# Exploring a nanobody against a DUF4404 protein

The target is a DUF4404 domain-containing protein from Alphaproteobacteria: MKQALDLLLSTLKKLEKTSKTDDITKLEEEISLIIKDLTSSLAENKYSKDDDLKSRIGELGEVIKNLNKNHEKQSKVLEEFMKYIKDRKIN

The starting nanobody, numbered sequentially rather than by an antibody scheme: QVQLQESGGGLVQAGGSLRLSCKASGITVSSSTMTWYRQAPGKERELVALINSGGYAGTVDSVKGRFTISRDNVQNTVYLEMNNLKPEDTAVYYCNAHPDDSLDSYWGQGTQVTVSS

The predicted pose of the binder on its target:
């Protein structure tokens, strides 16, 4: 779970700065795959609640705030994912 | 100069297996997110599998259990092992390299995979 979350964070930071349409589409597809894997892990309770996980979730919240309208689809998917995390009281 | 060269494609019967290779130069696969994409005739390019520098590997649902991505850091090469191939897997398969420290990614020229029924 931590490796997938780290990849999600690094990929989102690249998406925020990327201007090439072909690279944007690629990054969006990768983000969707990673989110699906994370959601499955959370649904199966395959994670440890610790300070590292909470820190990664906090950082994810900050990255979402920095996304702009050019990434509206990903912002919406990410907000739904963050709501799912909040409902499970992981943060 | 970053170069990615795919190989291992070809014609195979349904149920068969192929292993695709993506040999990289000018970048290091172990410090990159390496990705396989495919594009069937008349369709948009779609993600198949990825492996990142930290060892996270993932495949899309349509190929889960049949395809495996792996890498050989000594040979600077990424593989896509494809088993139980189906006609819907017919496509040109592309390797993509996205170095951890770069905003730019790089594409290979692609290798054709054709699965006959």
């Amino acid at each position: 779970m931590k490796q997938a979350l780290d990849l999600l964070l690094s990929t989102l930071k690249k998406l925020e700065k990327t201007s090439k349409t072909d690279d944007i589409t690629k990054l969006e597809e990768e983000i969707s795959l990673i989110i699906k894997d994370l959601t499955s892990s959370l649904a199966e309770n395959k994670y440890s609640k610790d300070d590292d996980l909470k820190s990664r979730i906090g950082e994810l919240g900050e990255v979402i705030k920095n996304l702009n309208k050019n990434h509206e689809k990903q912002s919406k998917v990410l907000e739904e994912f963050m709501k799912y995390i909040k409902d499970r009281k992981i943060n | 100069q970053v170069q990615l060269q795919e190989s291992g494609g070809g014609l195979v019967q349904a149920g068969g297996s192929l292993r695709l290779s993506c040999k990289a130069s000018g970048i290091t696969v172990s410090s990159s997110t390496m990705t396989w994409y495919r594009q069937a005739p008349g369709k948009e390019r779609e993600l198949v599998a990825l492996i990142n520098s930290g060892g996270y590997a993932g495949t899309v649902d349509s190929v889960k259990g049949r395809f495996t991505i792996s890498r050989d850091n000594v040979q600077n090469t990424v593989y896509l092992e494809m088993n139980n191939l189906k006609p819907e897997d017919t496509a040109v398969y592309y390797c993509n390299a996205h170095p951890d420290d770069s905003l730019d990614s790089y594409w290979g020229q692609g290798t054709q995979v054709t699965v006959s029924s």

All structures and effects described here come from computational prediction and scoring of the interface, not from measurement.

## G54T+D104G+S105E

Q: What does G54T+D104G+S105E, spanning CDR2 and CDR3, do to the starting design?

A: It is predicted to destabilize the complex, so the starting design remains the parent. In the parent, the Gly54 backbone hydrogen-bonds to target Gln3, Asp104 forms a salt bridge with target Lys20, and Ser105 hydrogen-bonds to target Asp23. Although Gly104 removes a negative charge near Asp23, it sacrifices the salt bridge, and Glu105 may restore the repulsion. The mutant has no reliable pose to confirm this.

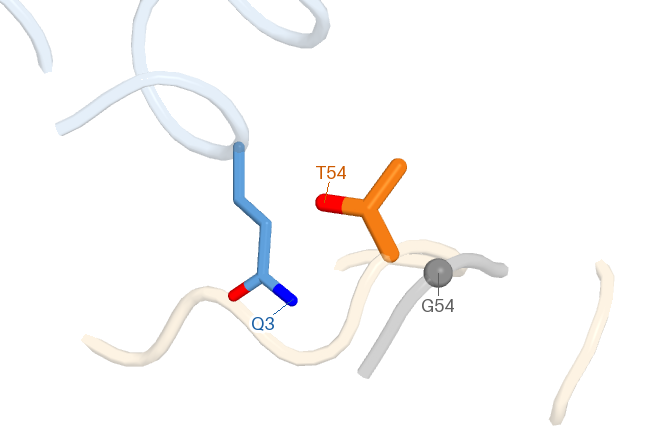
G54T beside target Gln3, with the old side chain gray, the new one orange and the target blue. In every panel, a dashed line is a polar contact in that particular model; the text follows the consensus of the predictions, so the two can differ.

## Y56Q+H98Y+S105G

Q: How does Y56Q+H98Y+S105G fare?

A: The modelled interaction gets much weaker, and the nanobody cannot be placed with confidence. The parent's Tyr56, in CDR2, lies against target Gln3, Ala4, Leu7 and Asp37 and hydrogen-bonds to that aspartate. Glutamine probably cannot cover the same surface. However, the bonds from His98 to target Lys26 and from Ser105 to target Asp23 are also at stake.

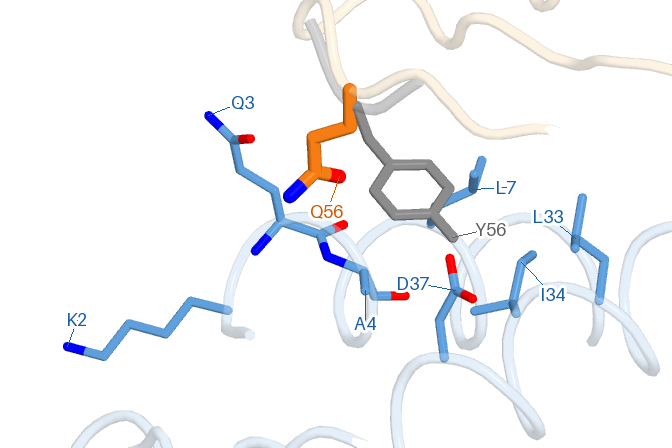
Y56Q overlaid on the parent's pose, near target Gln3, Ala4, Leu7 and Asp37.

## L50D+Y56W+N96I

Q: What follows from L50D+Y56W+N96I?

A: This mutant is predicted to be strongly deleterious. In the parent, Leu50 of CDR2 rests on target Glu30 and Leu33, and Asn96 of CDR3 on target Lys26. Aspartate could repel Glu30, and tryptophan may be too large for the Tyr56 site, but no dependable structure emerges to test either idea.

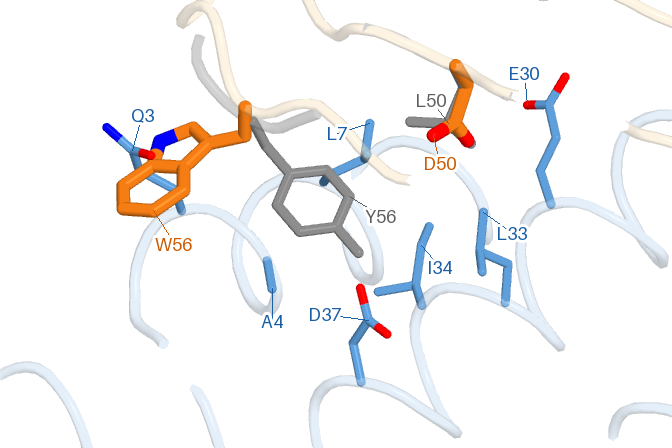
Y56W and L50D on the parent's pose, with target Leu7, Glu30, Leu33 and Asp37.

## Y56S

Q: What happens with Y56S alone?

A: It is expected to reduce affinity sharply, and the binding geometry becomes uncertain. Serine keeps a hydroxyl but is probably too short to reach target Asp37 or cover Ala4 and Leu7 as the tyrosine does.

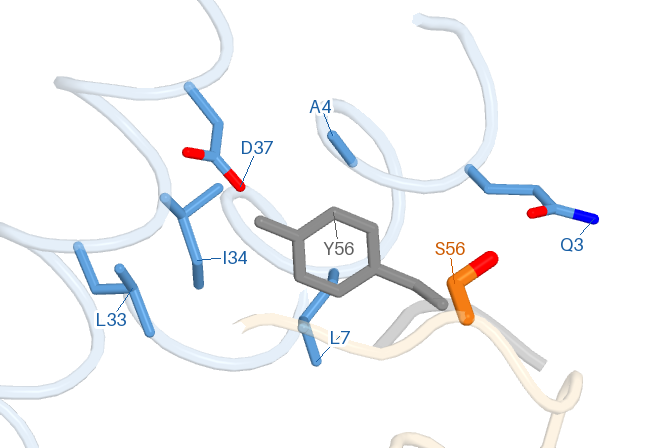
Y56S on the parent's pose, facing target Ala4, Leu7 and Asp37.

## T35N+L50K+N52M

Q: How does T35N+L50K+N52M, in CDR1 and CDR2, compare with the parent?

A: It is far inferior by the score and yields no trustworthy pose. The parent's Thr35 hydrogen-bonds to target Glu30, which Leu50 also touches, while Asn52 meets target Leu7. Lysine might seem a natural partner for Glu30, but burying a charge in a snug site can be costly. Any of the three replacements could be responsible.

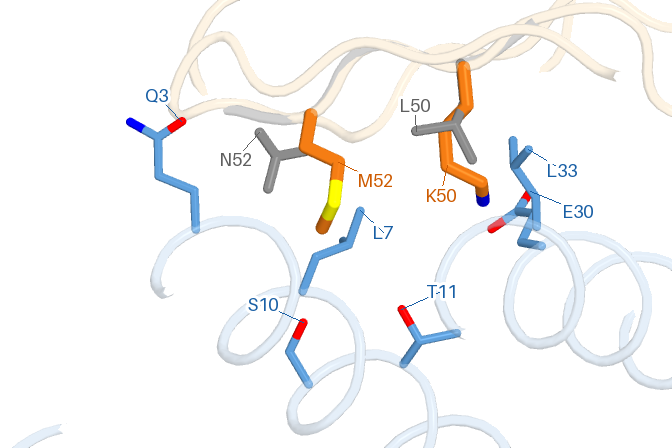
N52M and L50K superimposed on the parent's pose, near target Leu7, Glu30 and Leu33.

## L50I+G54N+Y56L

Q: What is the effect of L50I+G54N+Y56L, all within CDR2?

A: Severe destabilization is predicted, with no clear binding arrangement. Leu56 is hydrophobic but lacks both the flat ring and the hydroxyl that can bond to target Asp37. Altered branching at position 50 and lost flexibility at 54 may add to the cost.

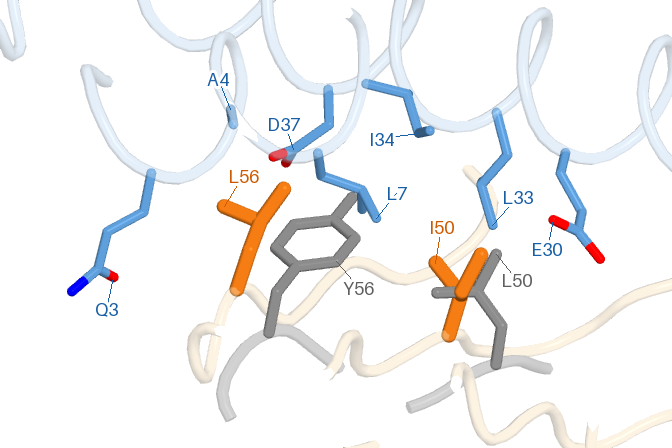
Y56L and L50I among target Leu7, Glu30, Leu33 and Asp37.

## G54A

Q: What does adding a methyl group through G54A do?

A: The modelled interaction becomes far weaker. Gly54 bonds to target Gln3 through its backbone, and glycine may permit a loop shape that alanine disfavors. The mutant's placement is too uncertain for contacts to explain the loss.

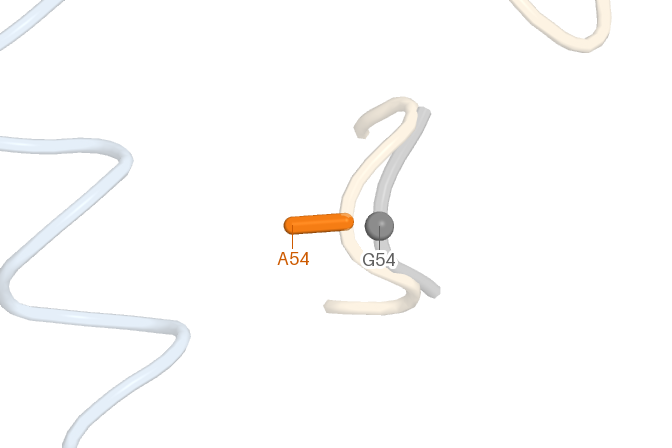
G54A on the parent's pose, with no target residue close enough to be drawn.

## L50R

Q: How does the complex respond to L50R?

A: The replacement is predicted to be highly deleterious, leaving no convincing pose. Arginine could in principle pair with target Glu30, but the space leucine fills between target Glu30 and Leu33 seems better suited to a compact, nonpolar group.

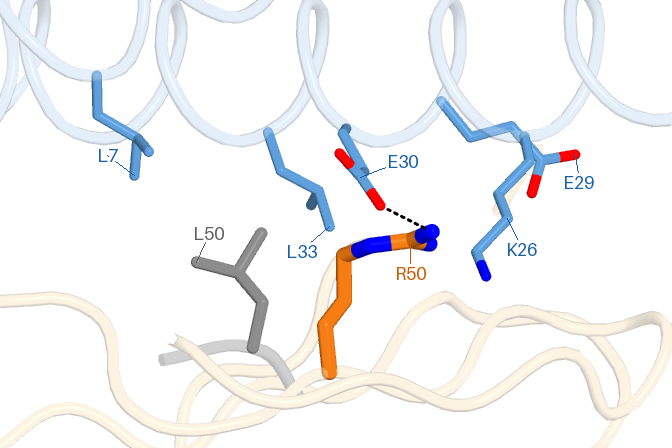
L50R with target Lys26, Glu29, Glu30 and Leu33.

## Y56N

Q: What about an amide in place of the ring, Y56N?

A: A large drop in affinity is expected. Asparagine can form hydrogen bonds but, like serine, probably lacks the reach to span target Leu7 and Asp37. Its own contacts cannot be assigned reliably.

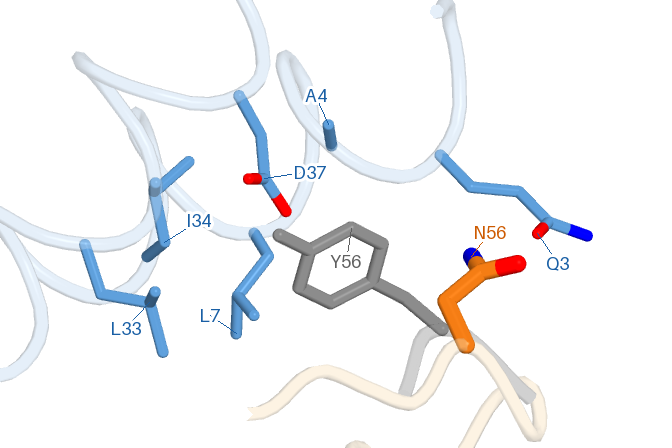
Y56N overlaid on the parent's pose, beside target Ala4, Leu7 and Asp37.

## L103Y

Q: Where does L103Y, in CDR3, stand against the parent?

A: It is inferior by the score. Leu103 leans on target Lys17, while tyrosine reaches both Lys14 and Lys17. Wider contact is therefore no guarantee of improvement, and the contacts alone do not explain this result.

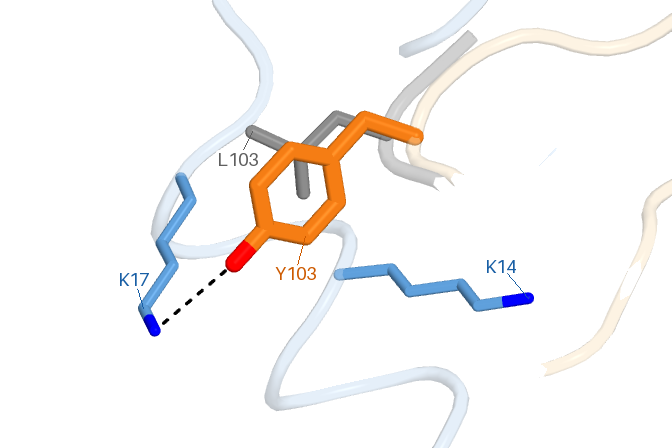
L103Y next to target Lys14 and Lys17.

## H98Q

Q: What comes of H98Q, also in CDR3?

A: It is predicted to stabilize the complex, and this mutant becomes the parent. Gln98 stays against target Lys14 but loses histidine's hydrogen bond to target Lys26. Elsewhere, the Asp100 backbone gains a bond to Lys14, Thr35 settles against target Glu30, and Tyr56 reaches target Ile34, while Leu50 leaves target Leu33. The benefit may come from this resettling of the interface around a more flexible side chain.

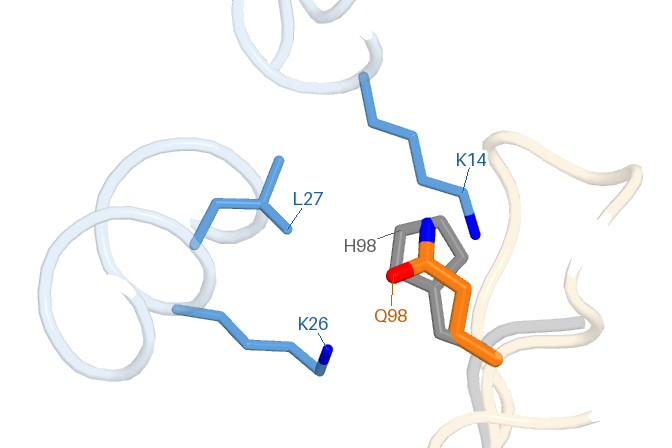
H98Q with target Lys14, Lys26 and Leu27.

## L103Q

Q: With Gln98 in place, what does L103Q do?

A: The modelled interaction gets weaker. In this parent, Leu103 lies along target Lys14 and Lys17. Glutamine still touches Lys14 and adds hydrogen bonds to its backbone and to target Thr18, but lets go of Lys17. Exposed hydrogen bonds compete with water and may not repay the lost nonpolar contact.

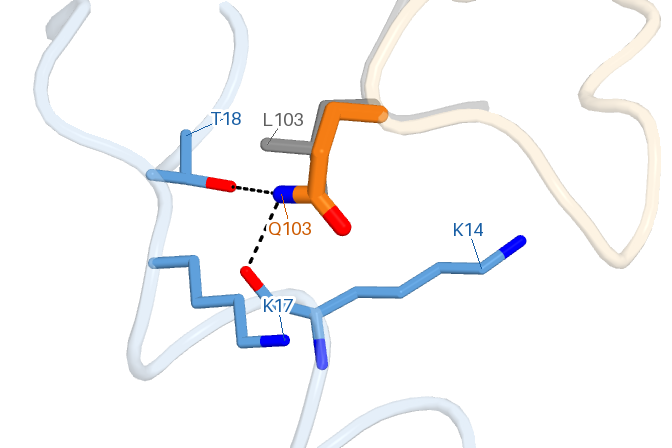
L103Q near target Lys14, Lys17 and Thr18.

## Y56F+G58P+S105P

Q: How does Y56F+G58P+S105P turn out?

A: It is expected to reduce affinity greatly. Phe56 preserves the ring's packing but loses the hydrogen bond to target Asp37, and the salt bridge from nanobody Lys64 to Asp37 also disappears. Pro58 gains contact with target Leu33, and Pro105 with target Asp23 and Lys26. Depriving Asp37 of polar partners is a plausible cause, though the prolines may also strain the backbone.

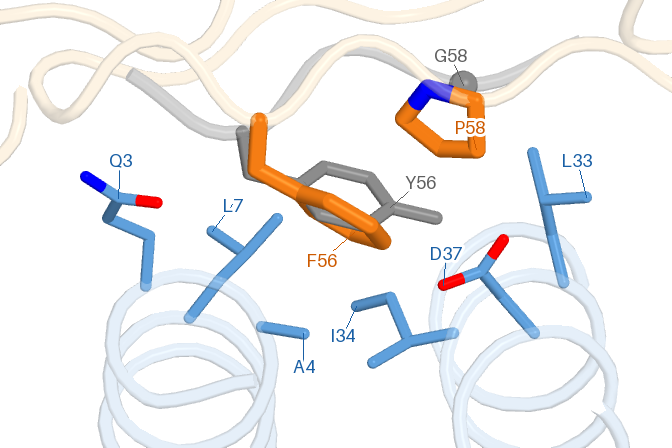
Y56F and G58P against target Leu7, Leu33, Ile34 and Asp37.

## G55R+P99Y+S105D

Q: What is the prediction for G55R+P99Y+S105D?

A: The combination is predicted to be deleterious. Arg55 makes fuller contact with target Gln3, and Tyr99 keeps the backbone bond to target Lys14. Gln98 gains a bond to Lys14, but the backbone bonds from Gly54 to Gln3 and from Ser102 to Lys14 are lost. Asp105 only grazes target Lys26 and may be unwelcome near the target's Asp23.

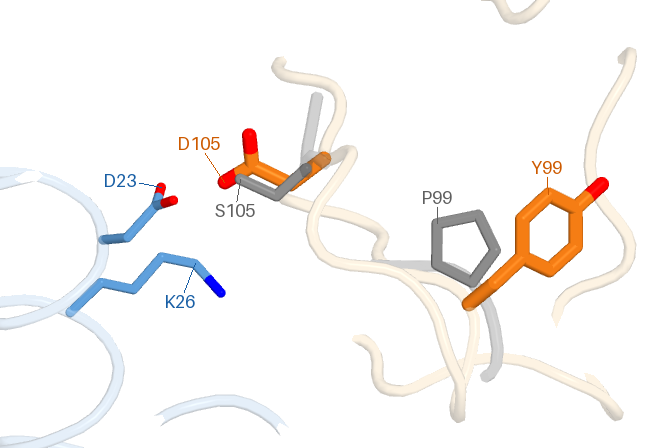
S105D and P99Y, shown with target Asp23 and Lys26.

## Y56R

Q: What happens when Y56R introduces a positive charge?

A: The mutant is far inferior by the score, and its pose is unresolved. Arginine could complement target Asp37, but it is probably a poor substitute for a ring lying on the target's nonpolar Ala4, Leu7 and Ile34.

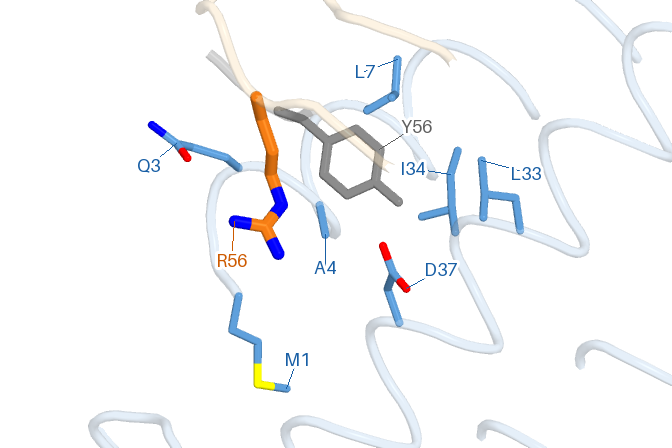
Y56R on the parent's pose, among target Ala4, Leu7, Ile34 and Asp37.

## G58F

Q: How does G58F, in CDR2, affect the complex?

A: It is predicted to destabilize it substantially. Gly58 hardly reaches target Leu33 and Asp37, whereas phenylalanine presses on both. However, Tyr56 loses target Ile34 and Lys64 loses its salt bridge to Asp37. The ring may crowd that carboxylate while offering it no polar partner.

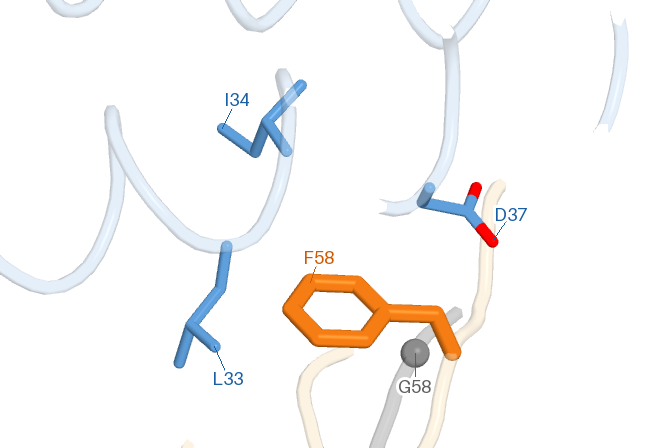
G58F beside target Leu33, Ile34 and Asp37.

## N52W+Y56A+N96Q

Q: What results from N52W+Y56A+N96Q?

A: The modelled interaction weakens drastically, with no credible pose. Removing the Tyr56 ring could be enough, given the single replacements there. Trp52 might also crowd target Leu7, and Gln96 might disturb the hydrogen bond that Asn96 makes to target Lys26.

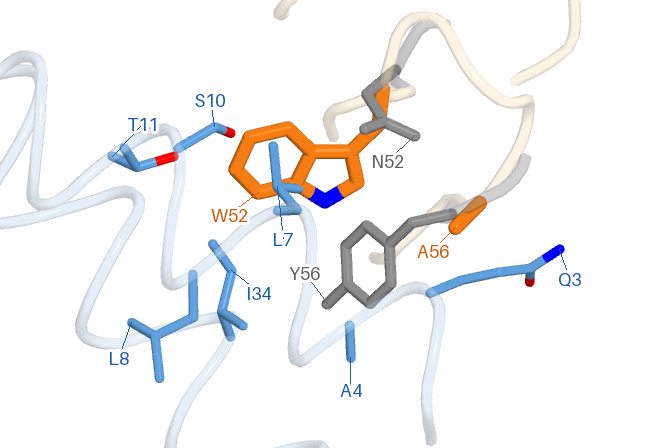
Y56A and N52W laid onto the parent's pose, near target Ala4, Leu7, Thr11 and Ile34.

## G54D+G58K+S105N

Q: How does G54D+G58K+S105N compare with the parent?

A: It is expected to enhance affinity, and all three replacements are kept. Lys58 lies against target Leu33 and Asp37 and takes over the Asp37 salt bridge from Lys64, which neither proline nor phenylalanine can do. Asn105 hydrogen-bonds to target Asp23 and rests on target Lys26, both of which the parent's serine only brushes. Asp54 retains the backbone bond to target Gln3 despite sitting near the like-charged target Asp6, while Tyr56 loses target Ile34. Lys58 and Asn105 are plausible contributors, but neither is tested alone.

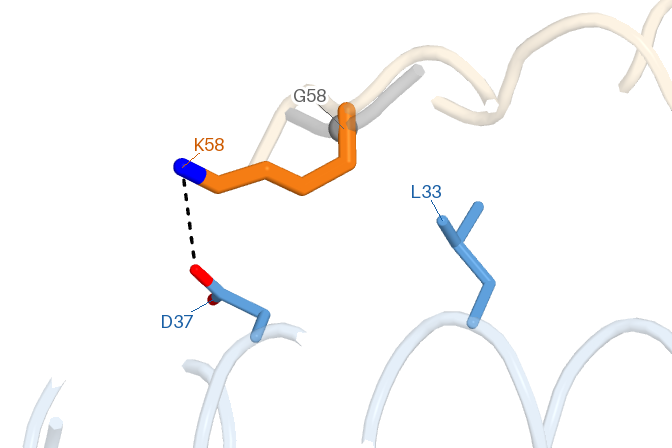
G58K with target Leu33 and Asp37.

## G54D+G58K+H98Q+S105N

The best design overall carries these four replacements. It is far superior to the start by the score, and its interface is predicted with moderate confidence.

Its sequence: QVQLQESGGGLVQAGGSLRLSCKASGITVSSSTMTWYRQAPGKERELVALINSDGYAKTVDSVKGRFTISRDNVQNTVYLEMNNLKPEDTAVYYCNAQPDDSLDNYWGQGTQVTVSS

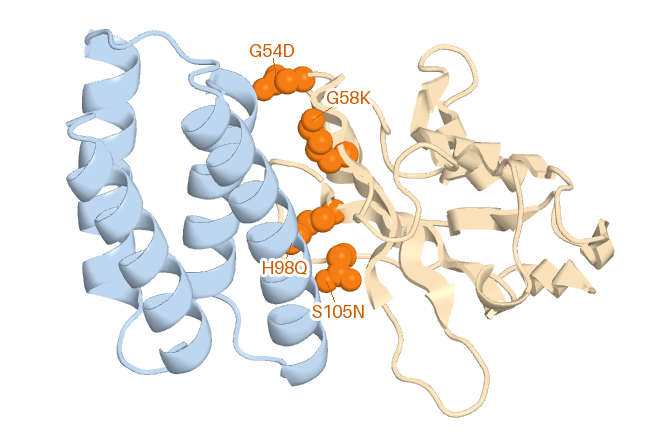
The whole final complex, with the target pale blue, the nanobody pale orange and the replaced side chains as orange spheres.

The predictions most clearly favor tyrosine at nanobody position 56, where it covers target Ala4 and Leu7 and hydrogen-bonds to Asp37. Every mutant lacking it scores far worse. Target Asp37 also appears to want a positive partner, supplied by Lys58 or Lys64.

Around target Glu30, the favored design keeps nonpolar Leu50 alongside Thr35 and the framework residues Tyr37 and Leu47, although the framework is never varied. In CDR3, the predictions favor glutamine at 98 and leucine at 103, with backbone bonds from positions 99, 100 and 102 to target Lys14. Neutral amides at 96 and 105 seem to suit the target's Asp23 and Lys26 patch.

The predictions argue against charge at 50, phenylalanine at 58, tyrosine or glutamine at 103 and, less certainly, acidic residues at 105. They also disfavor alanine at 54, although the aspartate in the best design shows that glycine is not essential in every setting.